Reshaping a nanobody against a steroid delta-isomerase

The starting design is a nanobody of 121 residues that rests its three CDR loops against a steroid delta-isomerase from Propionibacteriales. All structures and effects described here come from computation, and none from experiment.

Target sequence: MPTRDQVEATVRQYVDAVGRQDLDATVALFAELARQEDPVGTPPNVGREAIRAFFTRANGVPFTTTLTGPLLVTGDHAAVHFTIEVDTGRAEPMVVRVIDLIRVDEDGLIADLRAVVDAG

Starting design: EVQLVESGGGTVQPGGSLRLSCEVSGTGFIAARTGWDRQAPGKQRELVATIYLDYITKYADSVKGRFAISRDKDKNTVYLEMNNLKPEDTAVYYCDVYYRNLGTGKYERSWGQGTQVTVSS

Predicted complex (target, then binder):
């Protein structure tokens, strides 16, 4: 069982790395066989190779992330709410609202991530 | 270089349906967001629908519930299913892509030549 401090630190590091579009830092936060369902209801990315491919594509446009609401932790699970403002090449950004449900393993790495996303 | 080829336009009666296709091809880029704009005669170009990372969609209010955007990542093709078409949907429809050029690191936006949709009452 990871500690509460480990769970919180991993999740905060994840949102920060994503917001900086730091591909290596982002992928390094995932367990080797981690499962990422992003968004929920779609085929998951399993393993670091698939997760890296996902973030490589996501980083194909500029965006910024902003934490919104509290980071909630129960045991080895966390829920984090943030927004992504995606540059569209147009006057207005695309605002994507995200809640991630994240499970952190004994090594402090993300083992499971499920994203609820809503762009309006 | 990025190339965009639209197809599927045409003339339909009100209430009819059309499916537009946009094949995105080329090398040396990453495209995370694609979409459809339209421009009616005498009007400014407006966003119709956009798709980010294959699943995150946004629509203009005027088309919600009638149009559906999707992407076939295997064919690198973006579709716009247009149902219950109305005369006010008459416009040239443009596929567009916003992408990262891997050679330059720059973010660029490209459009196709457009495909005409005409809804005659």
């Amino acid at each position: 069982m990871p500690t509460r401090d480990q769970v919180e630190a991993t999740v905060r590091q994840y949102v920060d790395a994503v917001g900086r579009q730091d591909l290596d830092a982002t992928v390094a936060l995932f367990a080797e066989l981690a499962r990422q369902e992003d968004p929920v209801g779609t085929p998951p990315n399993v393993g670091r190779e698939a997760i890296r491919a996902f973030f490589t594509r996501a980083n194909g446009v500029p965006f910024t992330t902003t934490l919104t609401g509290p980071l909630l932790v129960t045991g080895d699970h966390a829920a984090v709410h943030f927004t992504i403002e995606v540059d569209t090449g147009r006057a207005e950004p695309m605002v994507v609202r995200v809640i991630d449900l994240i499970r952190v393993d004994e090594d402090g790495l993300i083992a499971d991530l499920r994203a609820v996303v809503d762009a309006g | 270089e990025v190339q965009l080829v639209e197809s599927g336009g045409g003339t339909v009666q009100p209430g009819g349906s059309l499916r537009l296709s946009c094949e995105v091809s080329g090398t040396g880029f990453i495209a995370a967001r694609t979409g459809w704009d339209r421009q009616a005669p005498g009007k400014q170009r407006e966003l119709v629908a956009t798709i980010y990372l294959d699943y995150i969609t946004k629509y203009a209010d005027s088309v919600k519930g009638r149009f559906a955007i999707s992407r076939d990542k295997d064919k690198n093709t973006v579709y716009l299913e247009m149902n219950n078409l109305k005369p006010e949907d008459t416009a040239v429809y443009y596929c567009d892509v916003y992408y990262r050029n891997l050679g330059t690191g720059k973010y660029e936006r490209s459009w196709g030549q457009g495909t005409q949709v005409t809804v005659s009452s």

Residues are numbered sequentially along each chain, without an antibody numbering scheme. CDR1 lies against the target's G60, V61 and T88. CDR2 covers a largely hydrophobic patch that includes the target's V86, M94 and V96, while CDR3 runs along target residues 59 to 62 and 87 to 90. The binder's D37 and D96 form salt bridges with the target's R90. Every substitution is in the binder, and each mutant is built on and compared with the template, meaning the best design so far.

Q: Y52 in CDR2 touches the target's V61, V86 and M94 and hydrogen-bonds to its A58 backbone. Would swapping the template for the Y52W mutant improve our predicted hit?

A: Yes, the prediction improves, and this becomes the template. W52 gives up the hydrogen bond but meets the target's A58, F63, I84, V86 and V96. The larger ring probably fills more of this hydrophobic patch.

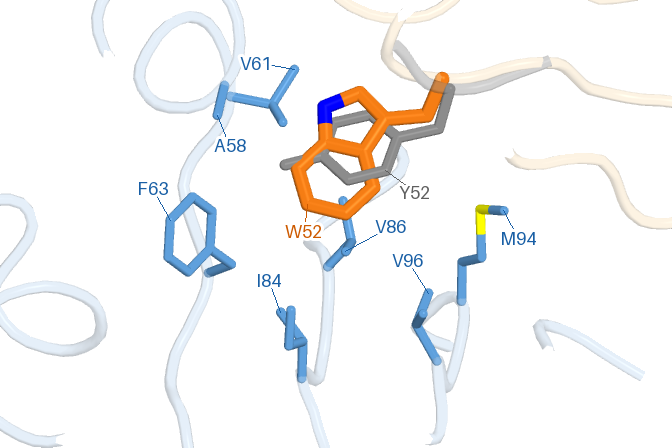
Y52W beside target A58, V61, F63, I84, V86, M94 and V96, with the old side chain gray, the new one orange and target residues blue. Here and below, any dashes link polar atoms that lie close in one sampled model; the text follows the consensus of the predictions, so the two can differ.

Q: R33 in CDR1 leans on the target's T88, bonds to its backbone and sits near the like-charged R90. Is R33A something I'd regret ordering?

A: Not really; predicted binding is about the same, and the template stays. A33 only grazes the target's V61. Relief from charge repulsion may offset the lost contacts.

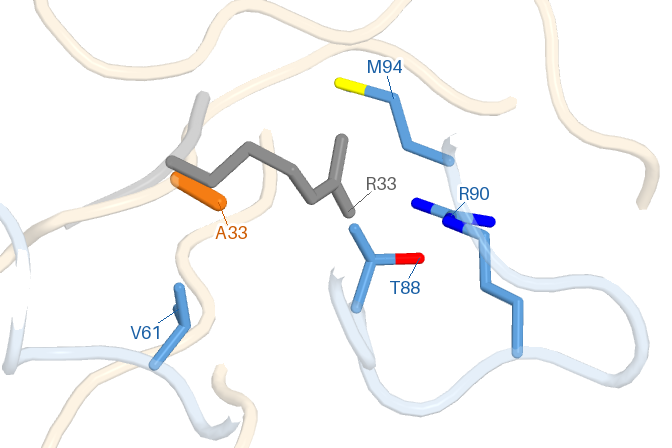
R33A with target V61, T88, R90 and M94.

Q: Assume A32V, T50K, Y99E and Y107H are introduced. A32 touches the target's G60 and V61, T50 meets M94, Y99 grazes G60, and Y107 covers G60 to P62. Is binding predicted to drop?

A: Yes, sharply. V32 moves to the target's R57, E99 meets V61, and H107 keeps only P62. K50 reaches T88 but brings a positive charge near R90, one plausible cost among several.

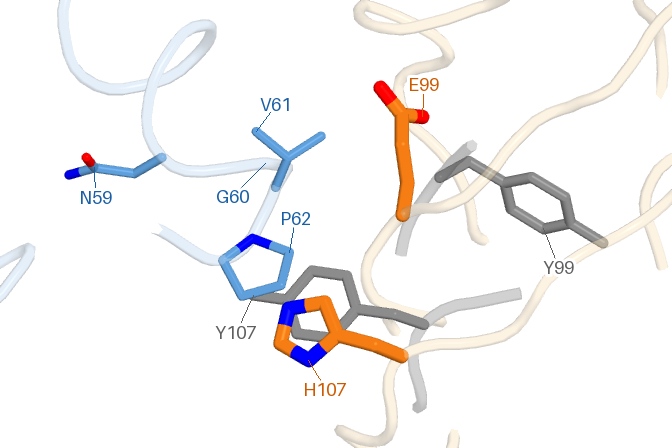
Y107H and Y99E with target N59, G60, V61 and P62.

Q: W52 occupies the hydrophobic patch, I56 touches the target's V96 and V117, K58 meets M94 and the A119 backbone, and D96 pairs with R90. Would W52I, I56D, K58Y and D96E together improve our predicted hit?

A: No, this is a large predicted setback, and the mutant cannot be placed reliably on the target. Removing the ring and putting a charge beside two valines are both suspects, though neither is tested alone.

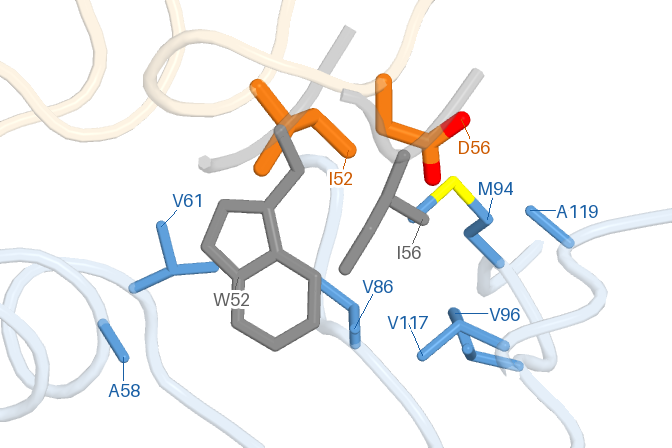
W52I and I56D with target A58, V61, V86, M94, V96, V117 and A119.

Q: W52 reaches the target's F63, I84 and their neighbours, while Y98 in CDR3 spans V61, P62 and D87 to G89, hydrogen-bonding to D87. Would I regret ordering W52F with Y98H?

A: No, predicted binding improves, and both enter the template. F52 touches the target's V61, F63, V86 and M94. H98 keeps V61, P62 and D87, bonding to the D87 backbone, and CDR1 gains contacts with R57 and A58. The smaller rings may let the loops settle better, but the credit cannot be divided.

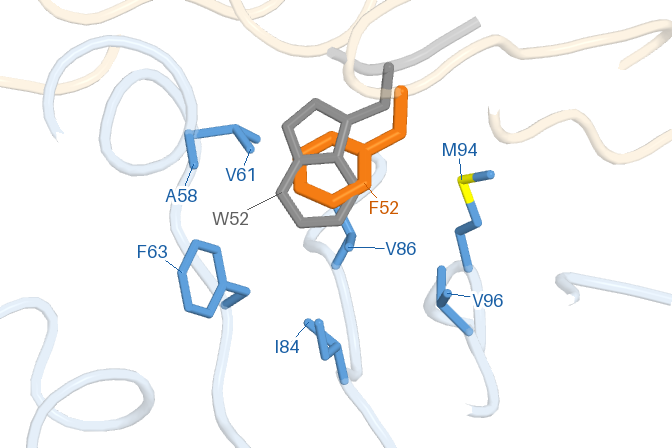
W52F with target A58, V61, F63, I84, V86, M94 and V96.

Q: Suppose A32E, L53I, T57A and Y107L go in. A32 sits against the target's A58, G60 and V61, and L53 against F54, R57 and A58. T57 skims M94 and A119, while Y107 covers G60 to P62 and bonds to the N59 backbone. Is binding predicted to drop?

A: Yes, steeply, and no trustworthy binding arrangement emerges. A long, charged glutamate may not fit where the alanine sat, although the other substitutions could contribute.

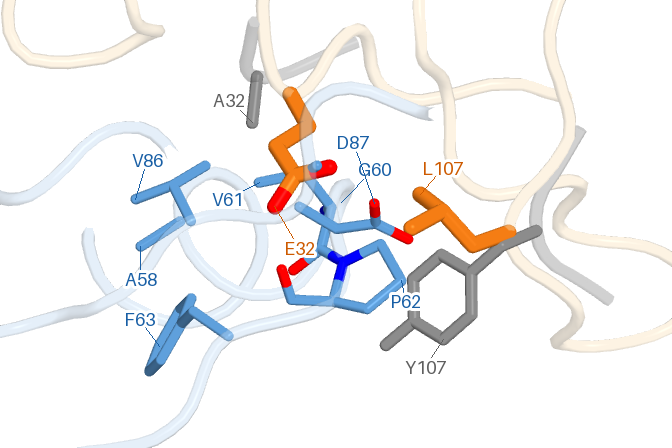
Y107L and A32E, laid onto the earlier design's pose, with target A58, G60, V61, P62, F63, V86 and D87.

Q: R33 now touches the target's T88 and bonds to the D87 backbone, and Y107 bonds to the N59 backbone. Would a mutant with R33Q and Y107M improve our predicted hit?

A: No, it is a predicted setback. Q33 keeps the target's T88 and M107 still covers G60 to P62, but both hydrogen bonds disappear, which may explain the decline.

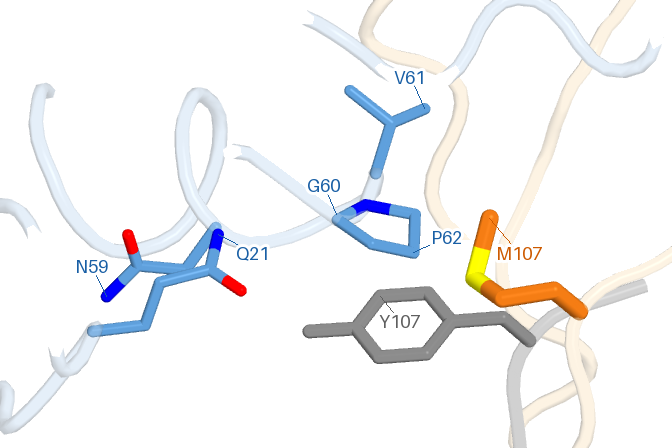
Y107M with target Q21, N59, G60, V61 and P62.

Q: R33 contacts the target's D87 and T88, T50 meets M94, F52 sits in the hydrophobic patch, and R100 bonds backbone to backbone with G60. Are R33K, T50L, F52V and R100A a set I'd regret ordering?

A: Probably; predicted binding gets much worse. K33 shifts to the target's V61, L50 and A100 make only glancing contact, and V52 has no lasting partner. Valine seems too short to replace the ring, though it need not account for the whole loss.

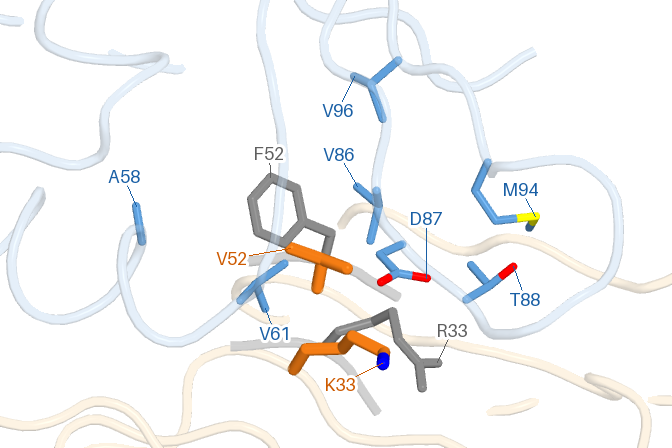
R33K and F52V with target A58, V61, V86, D87, T88, M94 and V96.

Q: Assume Y55F, I56P, Y99L and Y107G are introduced. Y55 touches the target's P39 and T42, I56 meets M94, V96 and V117, Y99 skims G60, and Y107 lies along N59 to P62. Is binding predicted to drop?

A: Yes, a long way, and the nanobody shifts position. F55 meets the target's P39, V96 and V117, and L99 still skims G60, but P56 keeps only V117 and G107 loses touch. Contact thins in two loops at once, which probably loosens the fit.

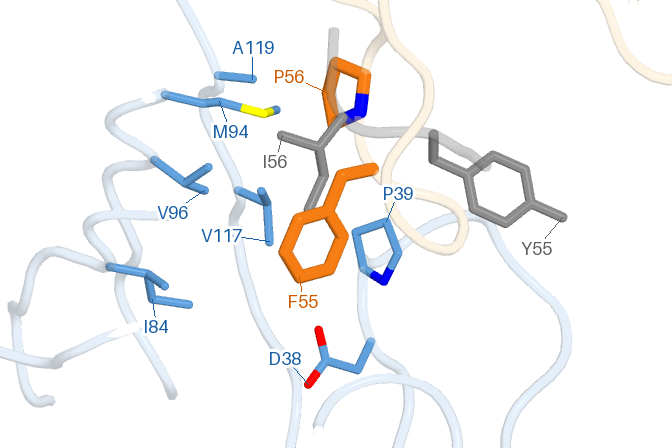
Y55F and I56P with target D38, P39, I84, M94, V96, V117 and A119.

Q: A31 hydrogen-bonds through its backbone to the target's R57, and D54 forms a salt bridge with that arginine. R33 contacts D87 and T88, and Y55 touches P39 and T42. Would A31G, R33F, D54N and Y55W improve our predicted hit?

A: No, the prediction worsens. F33 finds the target's V61, V86, T88 and M94, but G31 only grazes R57, N54 trades the salt bridge for a hydrogen bond, and W55 keeps just P39. The weaker hold on R57 may outweigh the new hydrophobic contact.

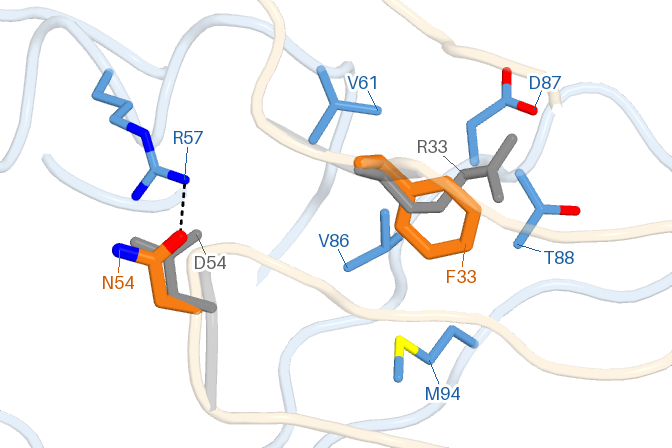
R33F and D54N with target R57, V61, V86, D87, T88 and M94.

Q: I30 rests on the target's T56 and R57, and Y107 lies along N59 to P62. Would I regret ordering I30E with Y107M?

A: Probably; predicted binding gets worse. E30 touches the target's R57 without forming a salt bridge, and M107 again covers G60 to P62 without the bond to N59. Either change could be responsible.

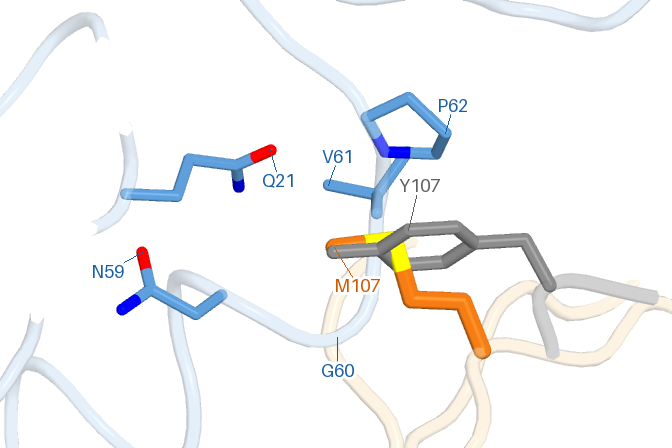
Y107M with target Q21, N59, G60, V61 and P62.

Q: A32 nestles against the target's A58, G60 and V61. With A32D alone, is binding predicted to drop?

A: Yes, heavily. D32 gains a salt bridge with the target's R57 but leaves its old partners, and the binder's A31 and R33 lose their hydrogen bonds. A larger side chain here probably displaces CDR1, which also fits the poor showing of the mutants carrying valine or glutamate.

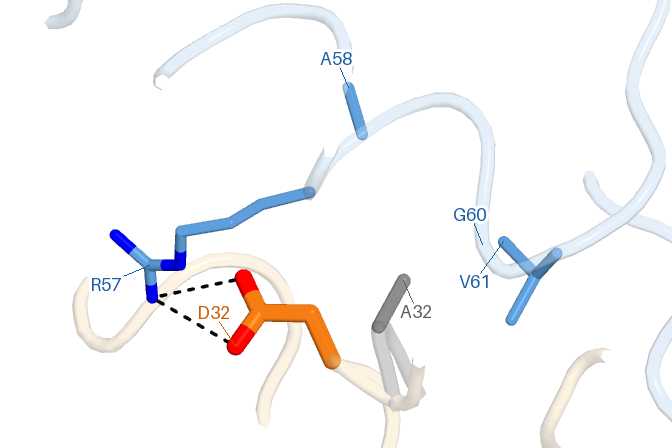
A32D with target R57, A58, G60 and V61.

Q: G28 has no regular target partner, R33 contacts the target's D87 and T88, H98 meets V61, P62 and D87, and Y107 lies along N59 to P62. Would G28N, R33Q, H98Y and Y107M improve our predicted hit?

A: Yes, the prediction improves, and all four pass into the template. Q33 bonds to the target's D87 backbone and touches T88 and M94. The restored Y98 spans V61 and D87 to G89, hydrogen-bonding to D87, while M107 meets V61 and P62. R33Q and Y107M fared worse as a pair, so the difference lies with H98Y, G28N or both. Y98 seems the likelier contributor, since N28 stays clear of the target.

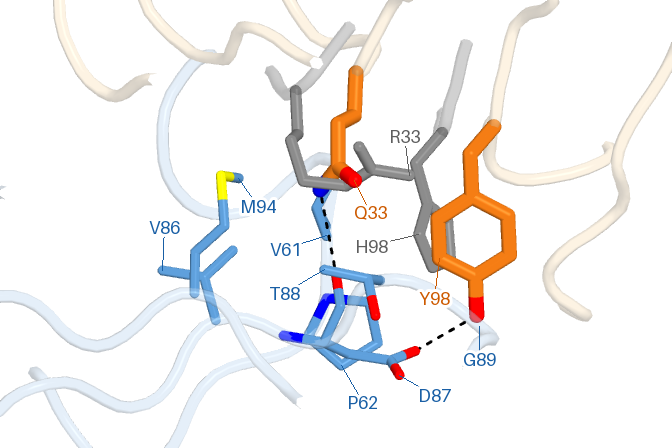
H98Y and R33Q with target V61, P62, V86, D87, T88, G89 and M94.

Q: I30 and A31 touch the target's R57, T50 meets M94, and L53 rests on R57 and A58. Would I regret ordering I30L, A31M, T50I and L53F?

A: Not really; predicted binding is about level, so the template stays. L30 keeps the target's R57, M31 moves to T56 and G60, I50 adds T88, and F53 adds F54. The binder's R100 loses its bond to the target's N59 backbone, so gains and losses may cancel.

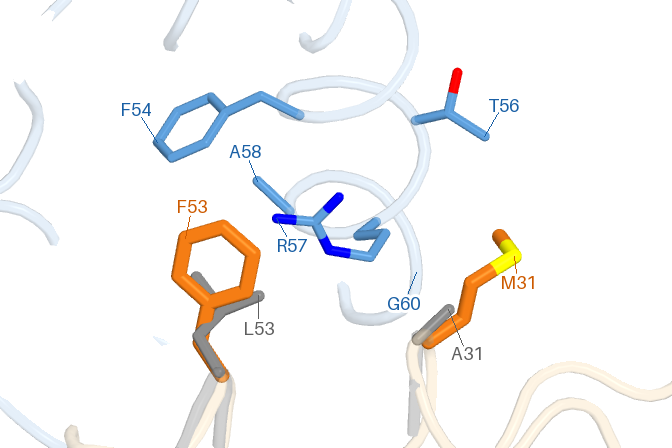
L53F and A31M with target F54, T56, R57, A58 and G60.

Q: Y55 lies against the target's P39 and V117. Assume Y55K is introduced. Is binding predicted to drop?

A: Yes, it is predicted to fall. K55 touches the target's P39 and T42 but not V117, and the binder's I56 loses the target's A119. A flexible, charged chain probably covers this nonpolar spot less well than a ring.

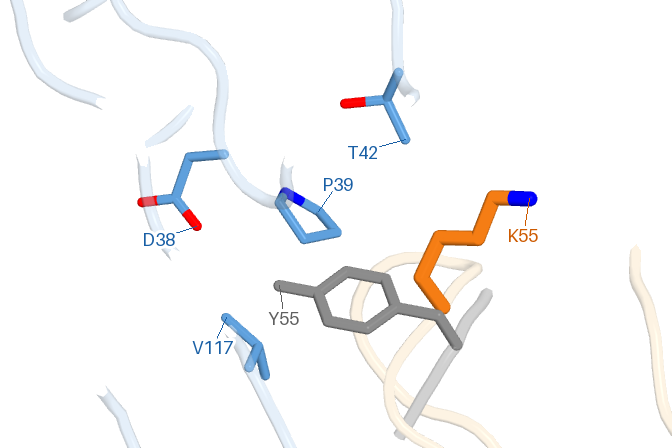
Y55K with target D38, P39, T42 and V117.

Q: I30 touches the target's R57, T50 meets M94, Y55 covers P39 and V117, and Y98 hydrogen-bonds to D87. Would I30T, T50I, Y55N and Y98F improve our predicted hit?

A: No, they are a predicted step back. T30 keeps the target's R57 and I50 adds T88 and R90, but N55 retains only P39. F98 keeps tyrosine's neighbours yet lacks the hydroxyl and the bond to D87. The losses at 55 and 98 are both plausible causes.

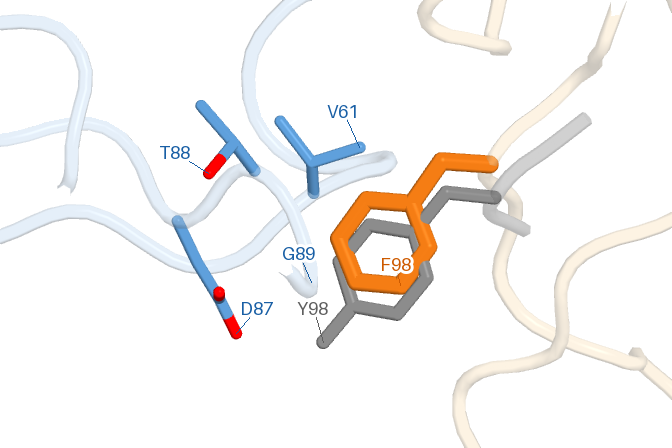
Y98F with target V61, D87, T88 and G89.

Q: D96 forms a salt bridge with the target's R90, and R100 bonds to the N59 backbone. Is D96L with R100L an order I'd regret?

A: Probably; predicted binding weakens. L96 hardly reaches the target's R90, and L100 rests on G60 without the hydrogen bond. The binder's D54 regains its salt bridge with the target's R57, but that apparently does not repay the lost polar contacts.

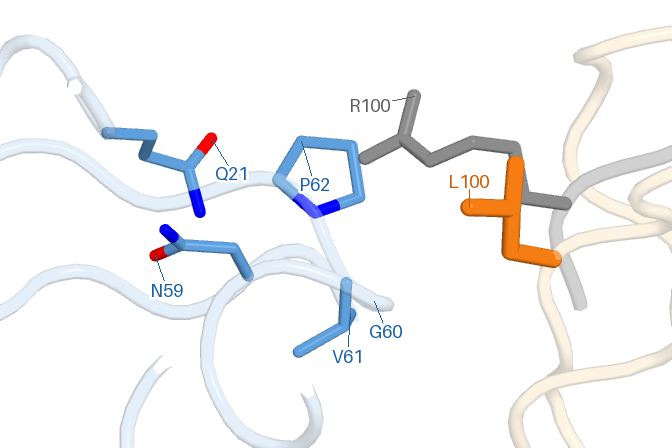
R100L with target Q21, N59, G60, V61 and P62.

Q: Suppose A31E, Q33F, F52M and M107V go in. A31 touches the target's R57, Q33 contacts D87, T88 and M94, F52 meets A58, V61 and V86, and M107 covers V61 and P62. Is binding predicted to drop?

A: Yes, it is predicted to decline. E31 only brushes the target's R57, and F33 adds V86 but loses the bond to D87. M52 touches just M94, and V107 just V61. The binder's Y55 and I56 also lose contacts, suggesting that CDR2 sits less snugly without the ring at 52.

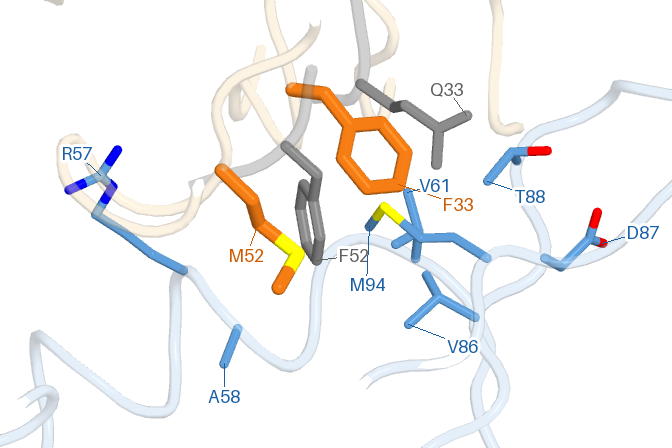
Q33F and F52M with target R57, A58, V61, V86, D87, T88 and M94.

The best design overall is the template from the mutant with G28N, R33Q, H98Y and Y107M. It differs from the start by G28N, R33Q, Y52F and Y107M, and is predicted to bind far better, with a confidently modelled interface.

Final design: EVQLVESGGGTVQPGGSLRLSCEVSGTNFIAAQTGWDRQAPGKQRELVATIFLDYITKYADSVKGRFAISRDKDKNTVYLEMNNLKPEDTAVYYCDVYYRNLGTGKMERSWGQGTQVTVSS

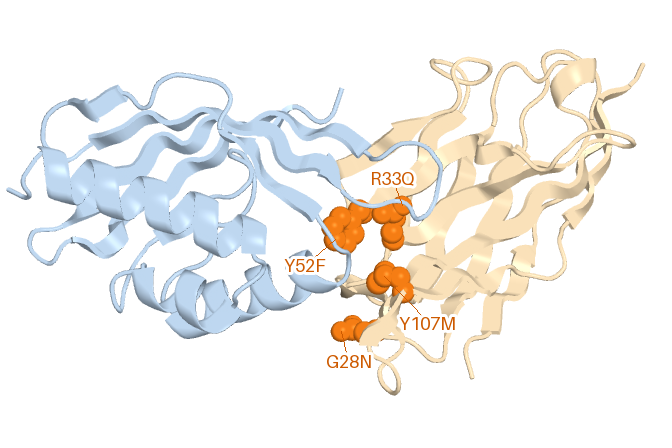
The whole final complex, with the target pale blue, the binder pale orange and side chains that differ from the start as orange spheres.

The predictions favor a binder that covers the target's hydrophobic patch around V61, V86, M94 and V96, with an aromatic ring at 52 and a nonpolar side chain such as isoleucine at 56. They favor tyrosine at 55, against the target's P39 and V117, and a small alanine at 32. Along the target's D87 to R90 loop, the favored combination is glutamine at 33, a hydrogen-bonding tyrosine at 98, and aspartates at 37 and 96 facing R90. Methionine at 107 covers the target's V61 and P62, though its benefit is never shown alone.

The clearest things to avoid are aspartate at 32 and lysine at 55, each predicted to weaken binding by itself. Mutants with several substitutions also argue, less firmly, against nonaromatic residues at 52, a charge or proline at 56, an added positive charge near the target's R90, and giving up the aspartate at 96.